# Side-chain choices in a minibinder against a bacterial winged helix-turn-helix regulator

The target, a bacterial winged helix-turn-helix transcriptional regulator: MAVVVSTFQALADPTRLKILYALTKQTCCVRDLAILVGVSESAVSHQLRLLRDRHLVRQKRAGNVIYYSLDDGHLAVLFREAEHHADHVYQGIPDHPYFLDDTTHSPEK

The starting design, a 72-residue minibinder: SFDVASFTLEDFARLASAMIITLADRAERSGDRRLMRLFKEIARALARRYSDDPEVARYFAEAYEYIRRRLQ

Modelled complex:
């Protein structure tokens, strides 16, 4: 239940999901995340605190700057798999009812 | 893949629905049909949440339908 709740909380908020997705691409400080996501630094800091408390992100100090990255390999894998799924499935859904066939991965043999 | 700098509400829906489907597939491989039903209901709730934006809602409705078919 805790894993499911944490996953749902990550999925249910567009800003939080955008922050997490940005962190799959690069380690970022709060200022850079605020610019990328298009929200205030305080809003980003609040989200990062929630995510850190759930062990989804970790922080590392470099001089006077704190950088954030994904803490959990499971989350990183989930984003990669979801990205592959989105690229494969949603690119073809309107033009290809192929996905409605059986579970074979090849349309012809 | 998605461009973080131009991440739209539709991009959110595409990624979030793909994550729901991925999690449901993992639950299916584990034989956890109750967890599959939970992700199906999450997809339905999100489709309702975004019902004023049919393009966004459609992604979640399709995730719902995907899981429903596999539970048959």

The site is mostly helical, with target Leu11, Leu17, Leu78, Phe79 and Ala82 forming a hydrophobic surface near the more polar Glu81, His85 and Tyr90. The binder lays its first helix across this surface, while its N-terminal loop reaches target Lys18, Tyr21 and Leu36. All structures and outcomes here come from computation, not experiment.

## 1. Phe12Val

Phe12Val scores far below the starting design, which remains the baseline. In the binder's first helix, Phe12 rests against target Pro14 and Leu17. With valine, the binder cannot be placed reliably, perhaps because this short, branched side chain cannot span the surface the ring covers.

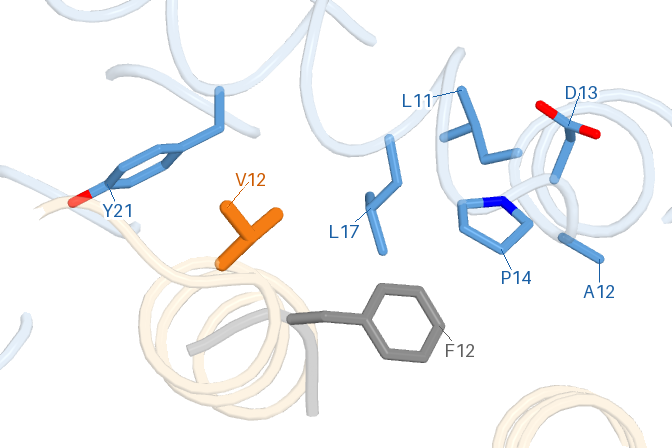
Phe12Val near target Pro14 and Leu17, with the old side chain gray, the new one orange and target residues blue. Dashes in these pictures mark polar contacts in a single prediction; only those that persist from model to model count as bonds in the text.

## 2. Phe12Trp

With Phe12Trp, the design scores below the baseline. Tryptophan keeps the contacts with target Pro14 and Leu17 and adds the loop residues Ala12 and Asp13. Elsewhere, binder Leu35 and Phe39 gain contacts while Leu23 loses target Thr7. The larger ring may fit less comfortably, though the contacts alone do not explain the drop.

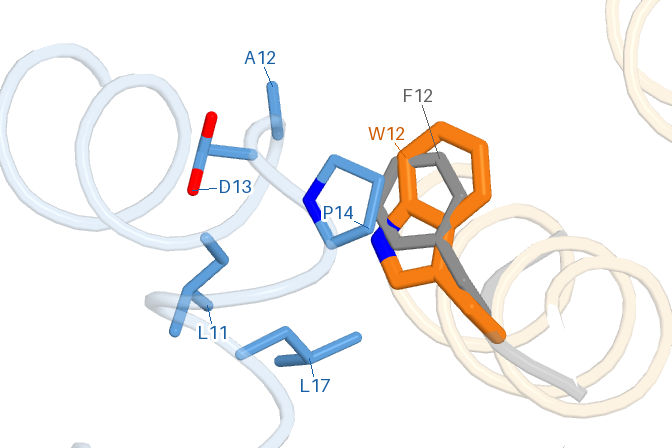
Phe12Trp beside target Ala12, Asp13, Pro14 and Leu17.

## 3. Ile20Val

Ile20Val scores about level with the baseline and is not kept. Shortening this first-helix residue leaves it only grazing target Leu11. The binder shifts, bringing its Leu46 against Leu11 and its Phe39 against target Val4 and Thr7, which may offset the loss.

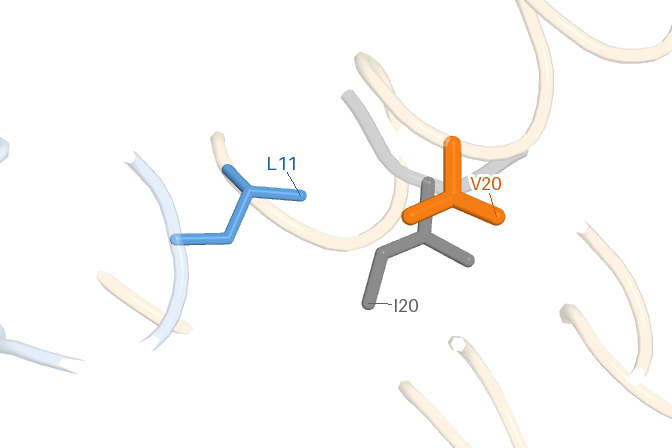
Ile20Val next to target Leu11.

## 4. Met19Ala

The Met19Ala variant scores far below the baseline. Binder Met19 extends from the first helix among target Leu17, Leu78, Phe79 and Ala82, a setting suited to a long, flexible, nonpolar chain. Alanine yields no dependable model of the complex, plausibly because it leaves the middle of the interface unfilled.

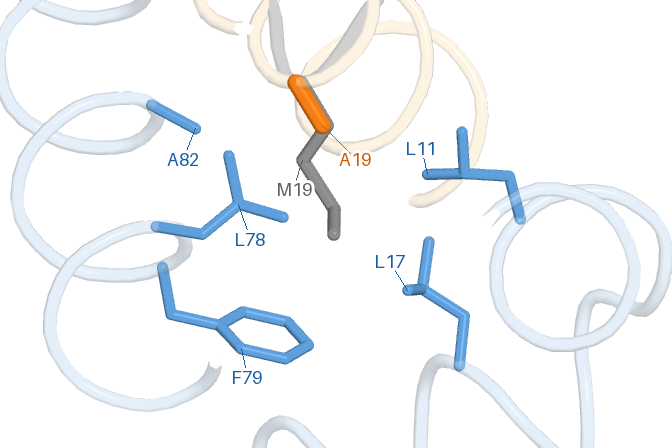
Met19Ala laid onto the earlier design's pose, among target Leu17, Leu78, Phe79 and Ala82.

## 5. Thr22Val

Thr22Val scores above the baseline and is carried forward. Both side chains lie against target Leu78 and Glu81, but valine has a methyl in place of threonine's hydroxyl. That probably suits the leucine and the aliphatic stem of the glutamate better. Binder Phe12 also picks up target Asp13, and binder Phe39 meets target Val4, while binder Leu23 loses target Thr7.

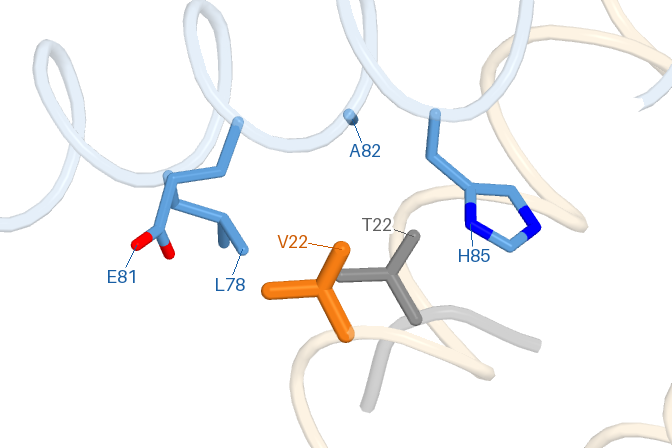
Thr22Val with target Leu78, Glu81, Ala82 and His85.

## 6. Ala16Val

Ala16Val scores below the new baseline. Alanine in this first-helix position only brushes target Leu17, whereas valine contacts target Phe8. Binder Val4 meanwhile loses target Lys18, so the extra bulk may disturb how the binder sits. Valine's lower helix propensity could also contribute.

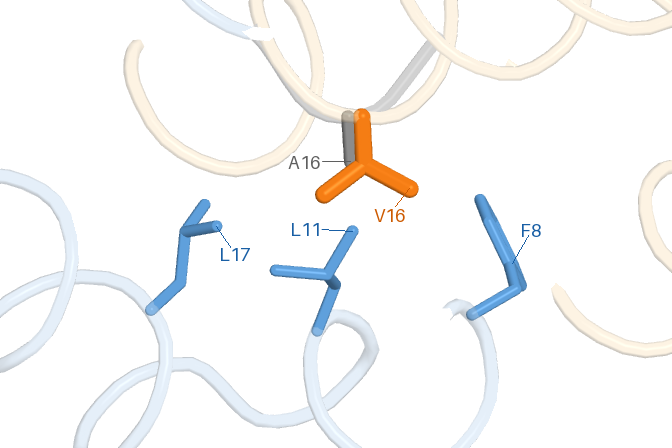
Ala16Val near target Phe8, Leu11 and Leu17.

## 7. Ala5Arg

With Ala5Arg, the design scores on a par with the baseline, so alanine stays. Arginine turns this loop position's marginal contact with target Leu36 into a fuller one, and binder Ile20 and Leu23 gain target Leu11 and Thr7, respectively. These additions apparently bring little net benefit.

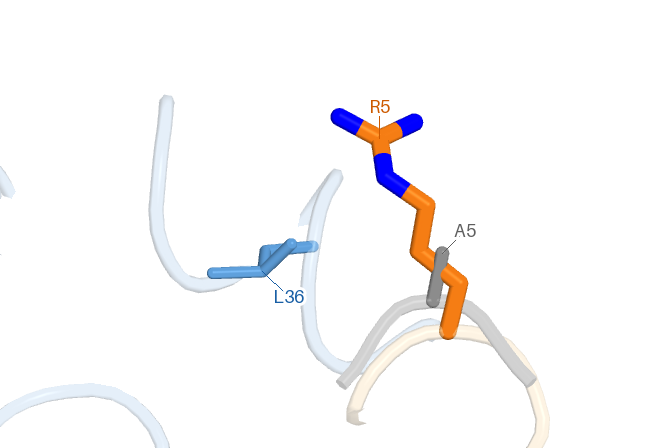
Ala5Arg beside target Leu36.

## 8. Ala18Gln

Ala18Gln scores below the baseline. Binder Ala18 nestles against target Ala82, His85 and Ala86, and glutamine keeps those neighbors while adding a hydrogen bond to His85. However, binder Ile21 loses His85 and binder Val4 loses target Lys18. The long side chain may be crowding a close approach between helices.

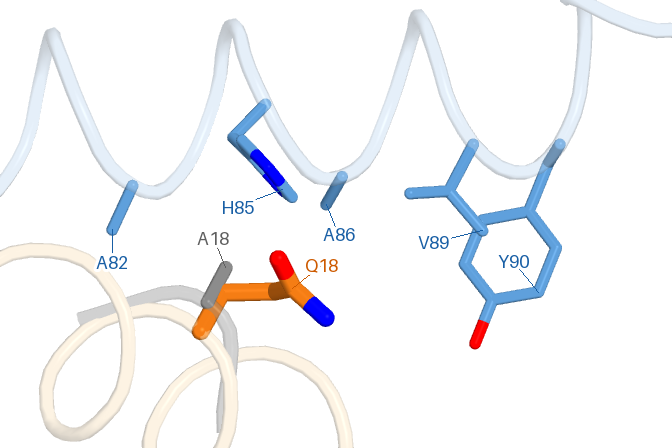
Ala18Gln with target Ala82, His85, Ala86 and Tyr90.

## 9. Ser1Phe

The Ser1Phe replacement scores far below the baseline. In the baseline, the binder's first residue makes only glancing contact with target Tyr21, Glu83 and Asp87, whereas phenylalanine lies against Asp87. A bulky nonpolar ring is probably a poor partner for this acidic patch, although the contacts hardly account for so large a drop.

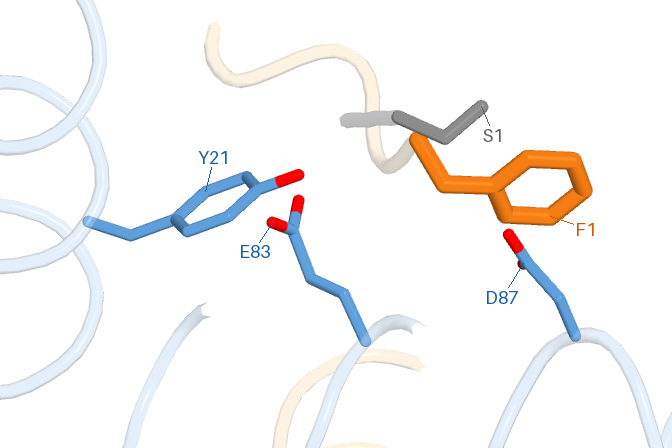
Ser1Phe near target Tyr21, Glu83 and Asp87.

## 10. Phe7Met

Phe7Met scores below the baseline. In the binder's loop, Phe7 leans on target Lys18 and Tyr21. Methionine retains Lys18 and adds a backbone hydrogen bond to it, but gives up Tyr21. Binder Phe2 also loses target Glu83, and binder Val4 loses Lys18, suggesting that the ring helps position the whole loop.

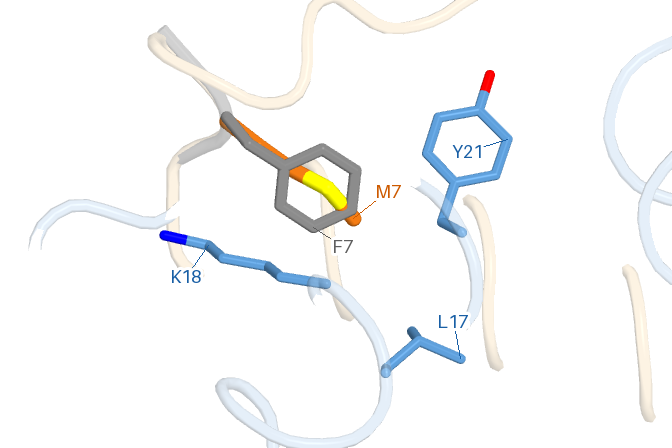
Phe7Met beside target Leu17, Lys18 and Tyr21.

## 11. Phe12Leu

With Phe12Leu, the design scores far below the baseline. Binder Phe12 now covers target Ala12, Asp13, Pro14 and Leu17, and the leucine variant has no trustworthy placement. Being hydrophobic seems insufficient here, and a broad, flat face may be what counts.

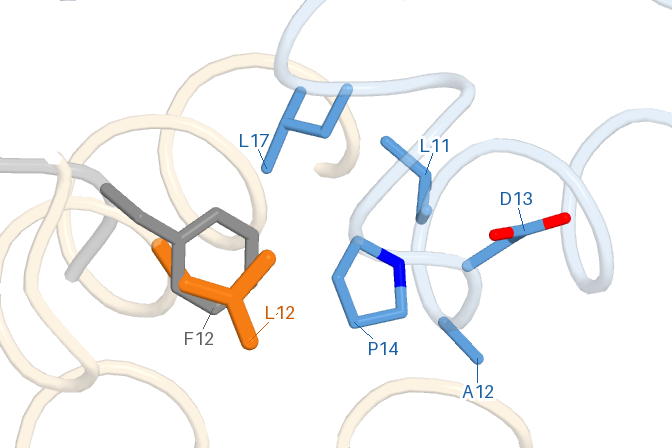
Phe12Leu among target Ala12, Asp13, Pro14 and Leu17.

## 12. Ala18Ser

Ala18Ser scores above the baseline and is kept alongside Thr22Val. Serine preserves alanine's contacts with target Ala82, His85 and Ala86 and hydrogen-bonds to His85. Binder Phe39 gains target Val5, while binder Val4 loses target Lys18.

Glutamine also bonds to His85 and also costs the Lys18 contact, so neither change separates the two. The likely difference is size, since serine supplies the polar group without costing binder Ile21 its contact with His85.

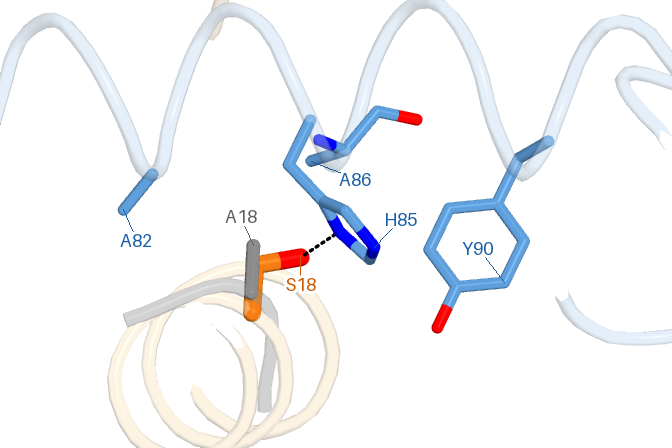
Ala18Ser with target Ala82, His85, Ala86 and Tyr90.

## 13. Phe12Leu with Ser18 present

Repeated on the updated baseline, Phe12Leu again scores far below it. This time the complex can be modelled, and leucine reaches target Pro14 and Leu17 but misses Ala12 and Asp13. Binder Leu9 also loses Pro14, and binder Phe39 loses target Val5 and Phe8, so the disturbance appears to spread to the second helix.

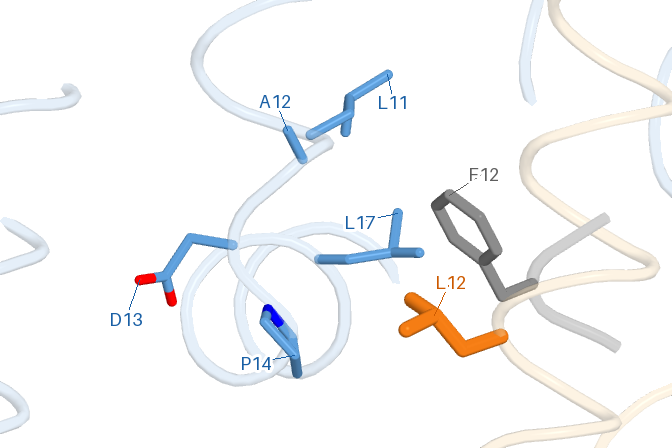
Phe12Leu near target Leu11, Ala12, Asp13, Pro14 and Leu17.

## 14. Phe12Pro

Phe12Pro scores far below the baseline. Proline keeps target Leu17 and meets Tyr21, but leaves Ala12, Asp13 and Pro14. The binder shifts, and although its Phe7 and Leu9 find new contacts, its Ser1 and Phe2 lose their backbone hydrogen bonds to target Asp87 and Tyr21. Besides lacking the aromatic ring, proline has no backbone NH and may distort the helix.

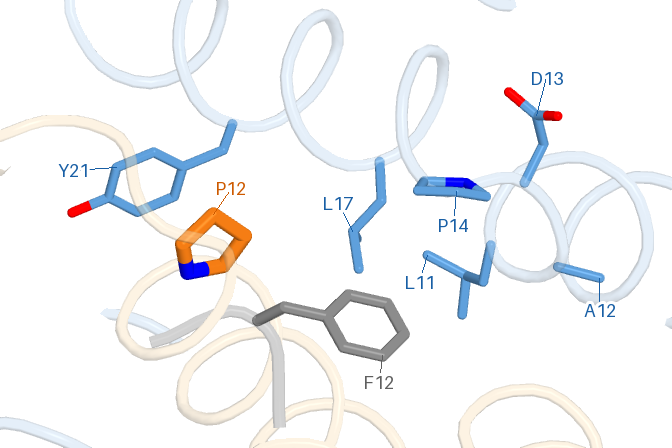
Phe12Pro with target Pro14, Leu17 and Tyr21.

## 15. Leu38Gln

The Leu38Gln variant scores above the baseline and takes its place. On the binder's second helix, either side chain touches target Val5, and the only other change is that binder Leu35 loses target Met1. The contacts do not explain the gain, though a polar amide may suit a partly exposed rim position.

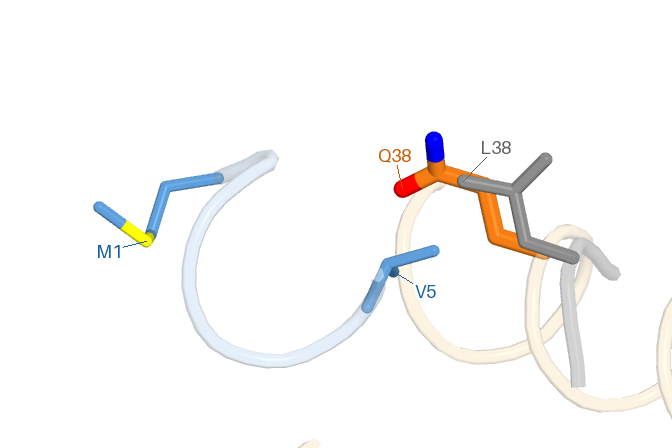
Leu38Gln beside target Met1 and Val5.

## 16. Phe7Asp

Phe7Asp scores far below the baseline and is discarded. It removes the ring lying against target Lys18 and Tyr21, and no reliable binding arrangement emerges. Aspartate could in principle pair with the lysine, but together with Phe7Met, this result suggests that nonpolar, preferably aromatic, surface matters more.

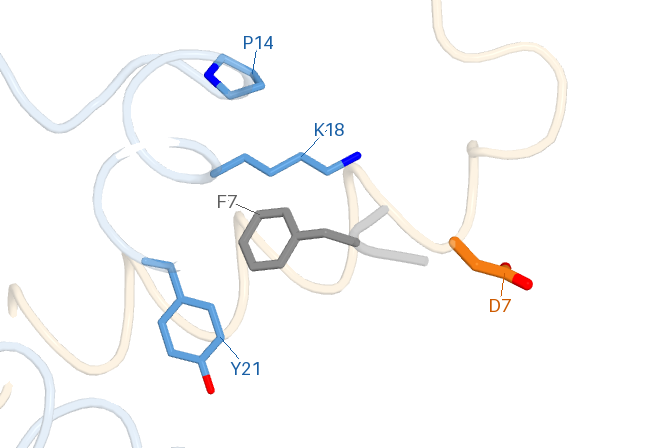
Phe7Asp laid onto the earlier design's pose, near target Pro14, Lys18 and Tyr21.

## The resulting design and what the target wants

The best design is Ala18Ser/Thr22Val/Leu38Gln, which scores far above the start and has a confidently predicted interface.

Its sequence: SFDVASFTLEDFARLASSMIIVLADRAERSGDRRLMRQFKEIARALARRYSDDPEVARYFAEAYEYIRRRLQ

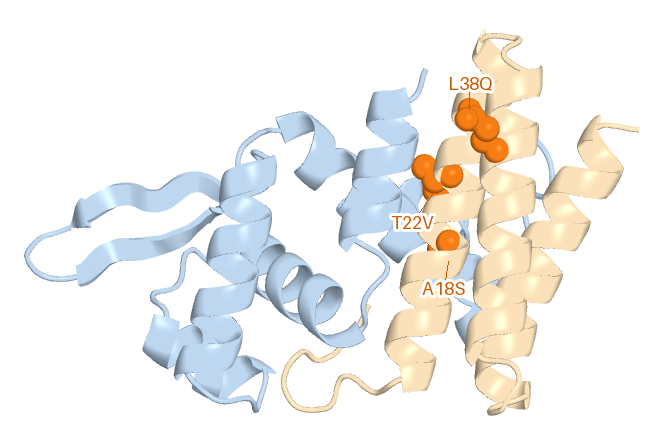
The whole final complex, with the target pale blue, the binder pale orange and the Ala18Ser/Thr22Val/Leu38Gln side chains as orange spheres.

The predictions favor an interface carried by binder Phe7, Phe12 and Met19. Position 7 does best with an aromatic ring against target Lys18 and Tyr21, position 12 with phenylalanine over target Pro14 and Leu17, and position 19 with a long nonpolar chain reaching target Leu78 and Phe79.

Around that core, they favor a small hydrogen-bonding residue at binder position 18 facing target His85, valine at 22 beside target Leu78, and glutamine over leucine at 38. The final model also retains binder Arg26's salt bridge to target Glu81 and binder Ser17's hydrogen bond to target Tyr90, though no variant tests either.

The predictions argue against shrinking or enlarging binder Phe12, truncating Met19, placing aspartate at 7, or adding bulk at 1, 16 or 18 in the form of phenylalanine, valine or glutamine, respectively. On this surface, matching side-chain size and polarity appears to matter more than adding contacts.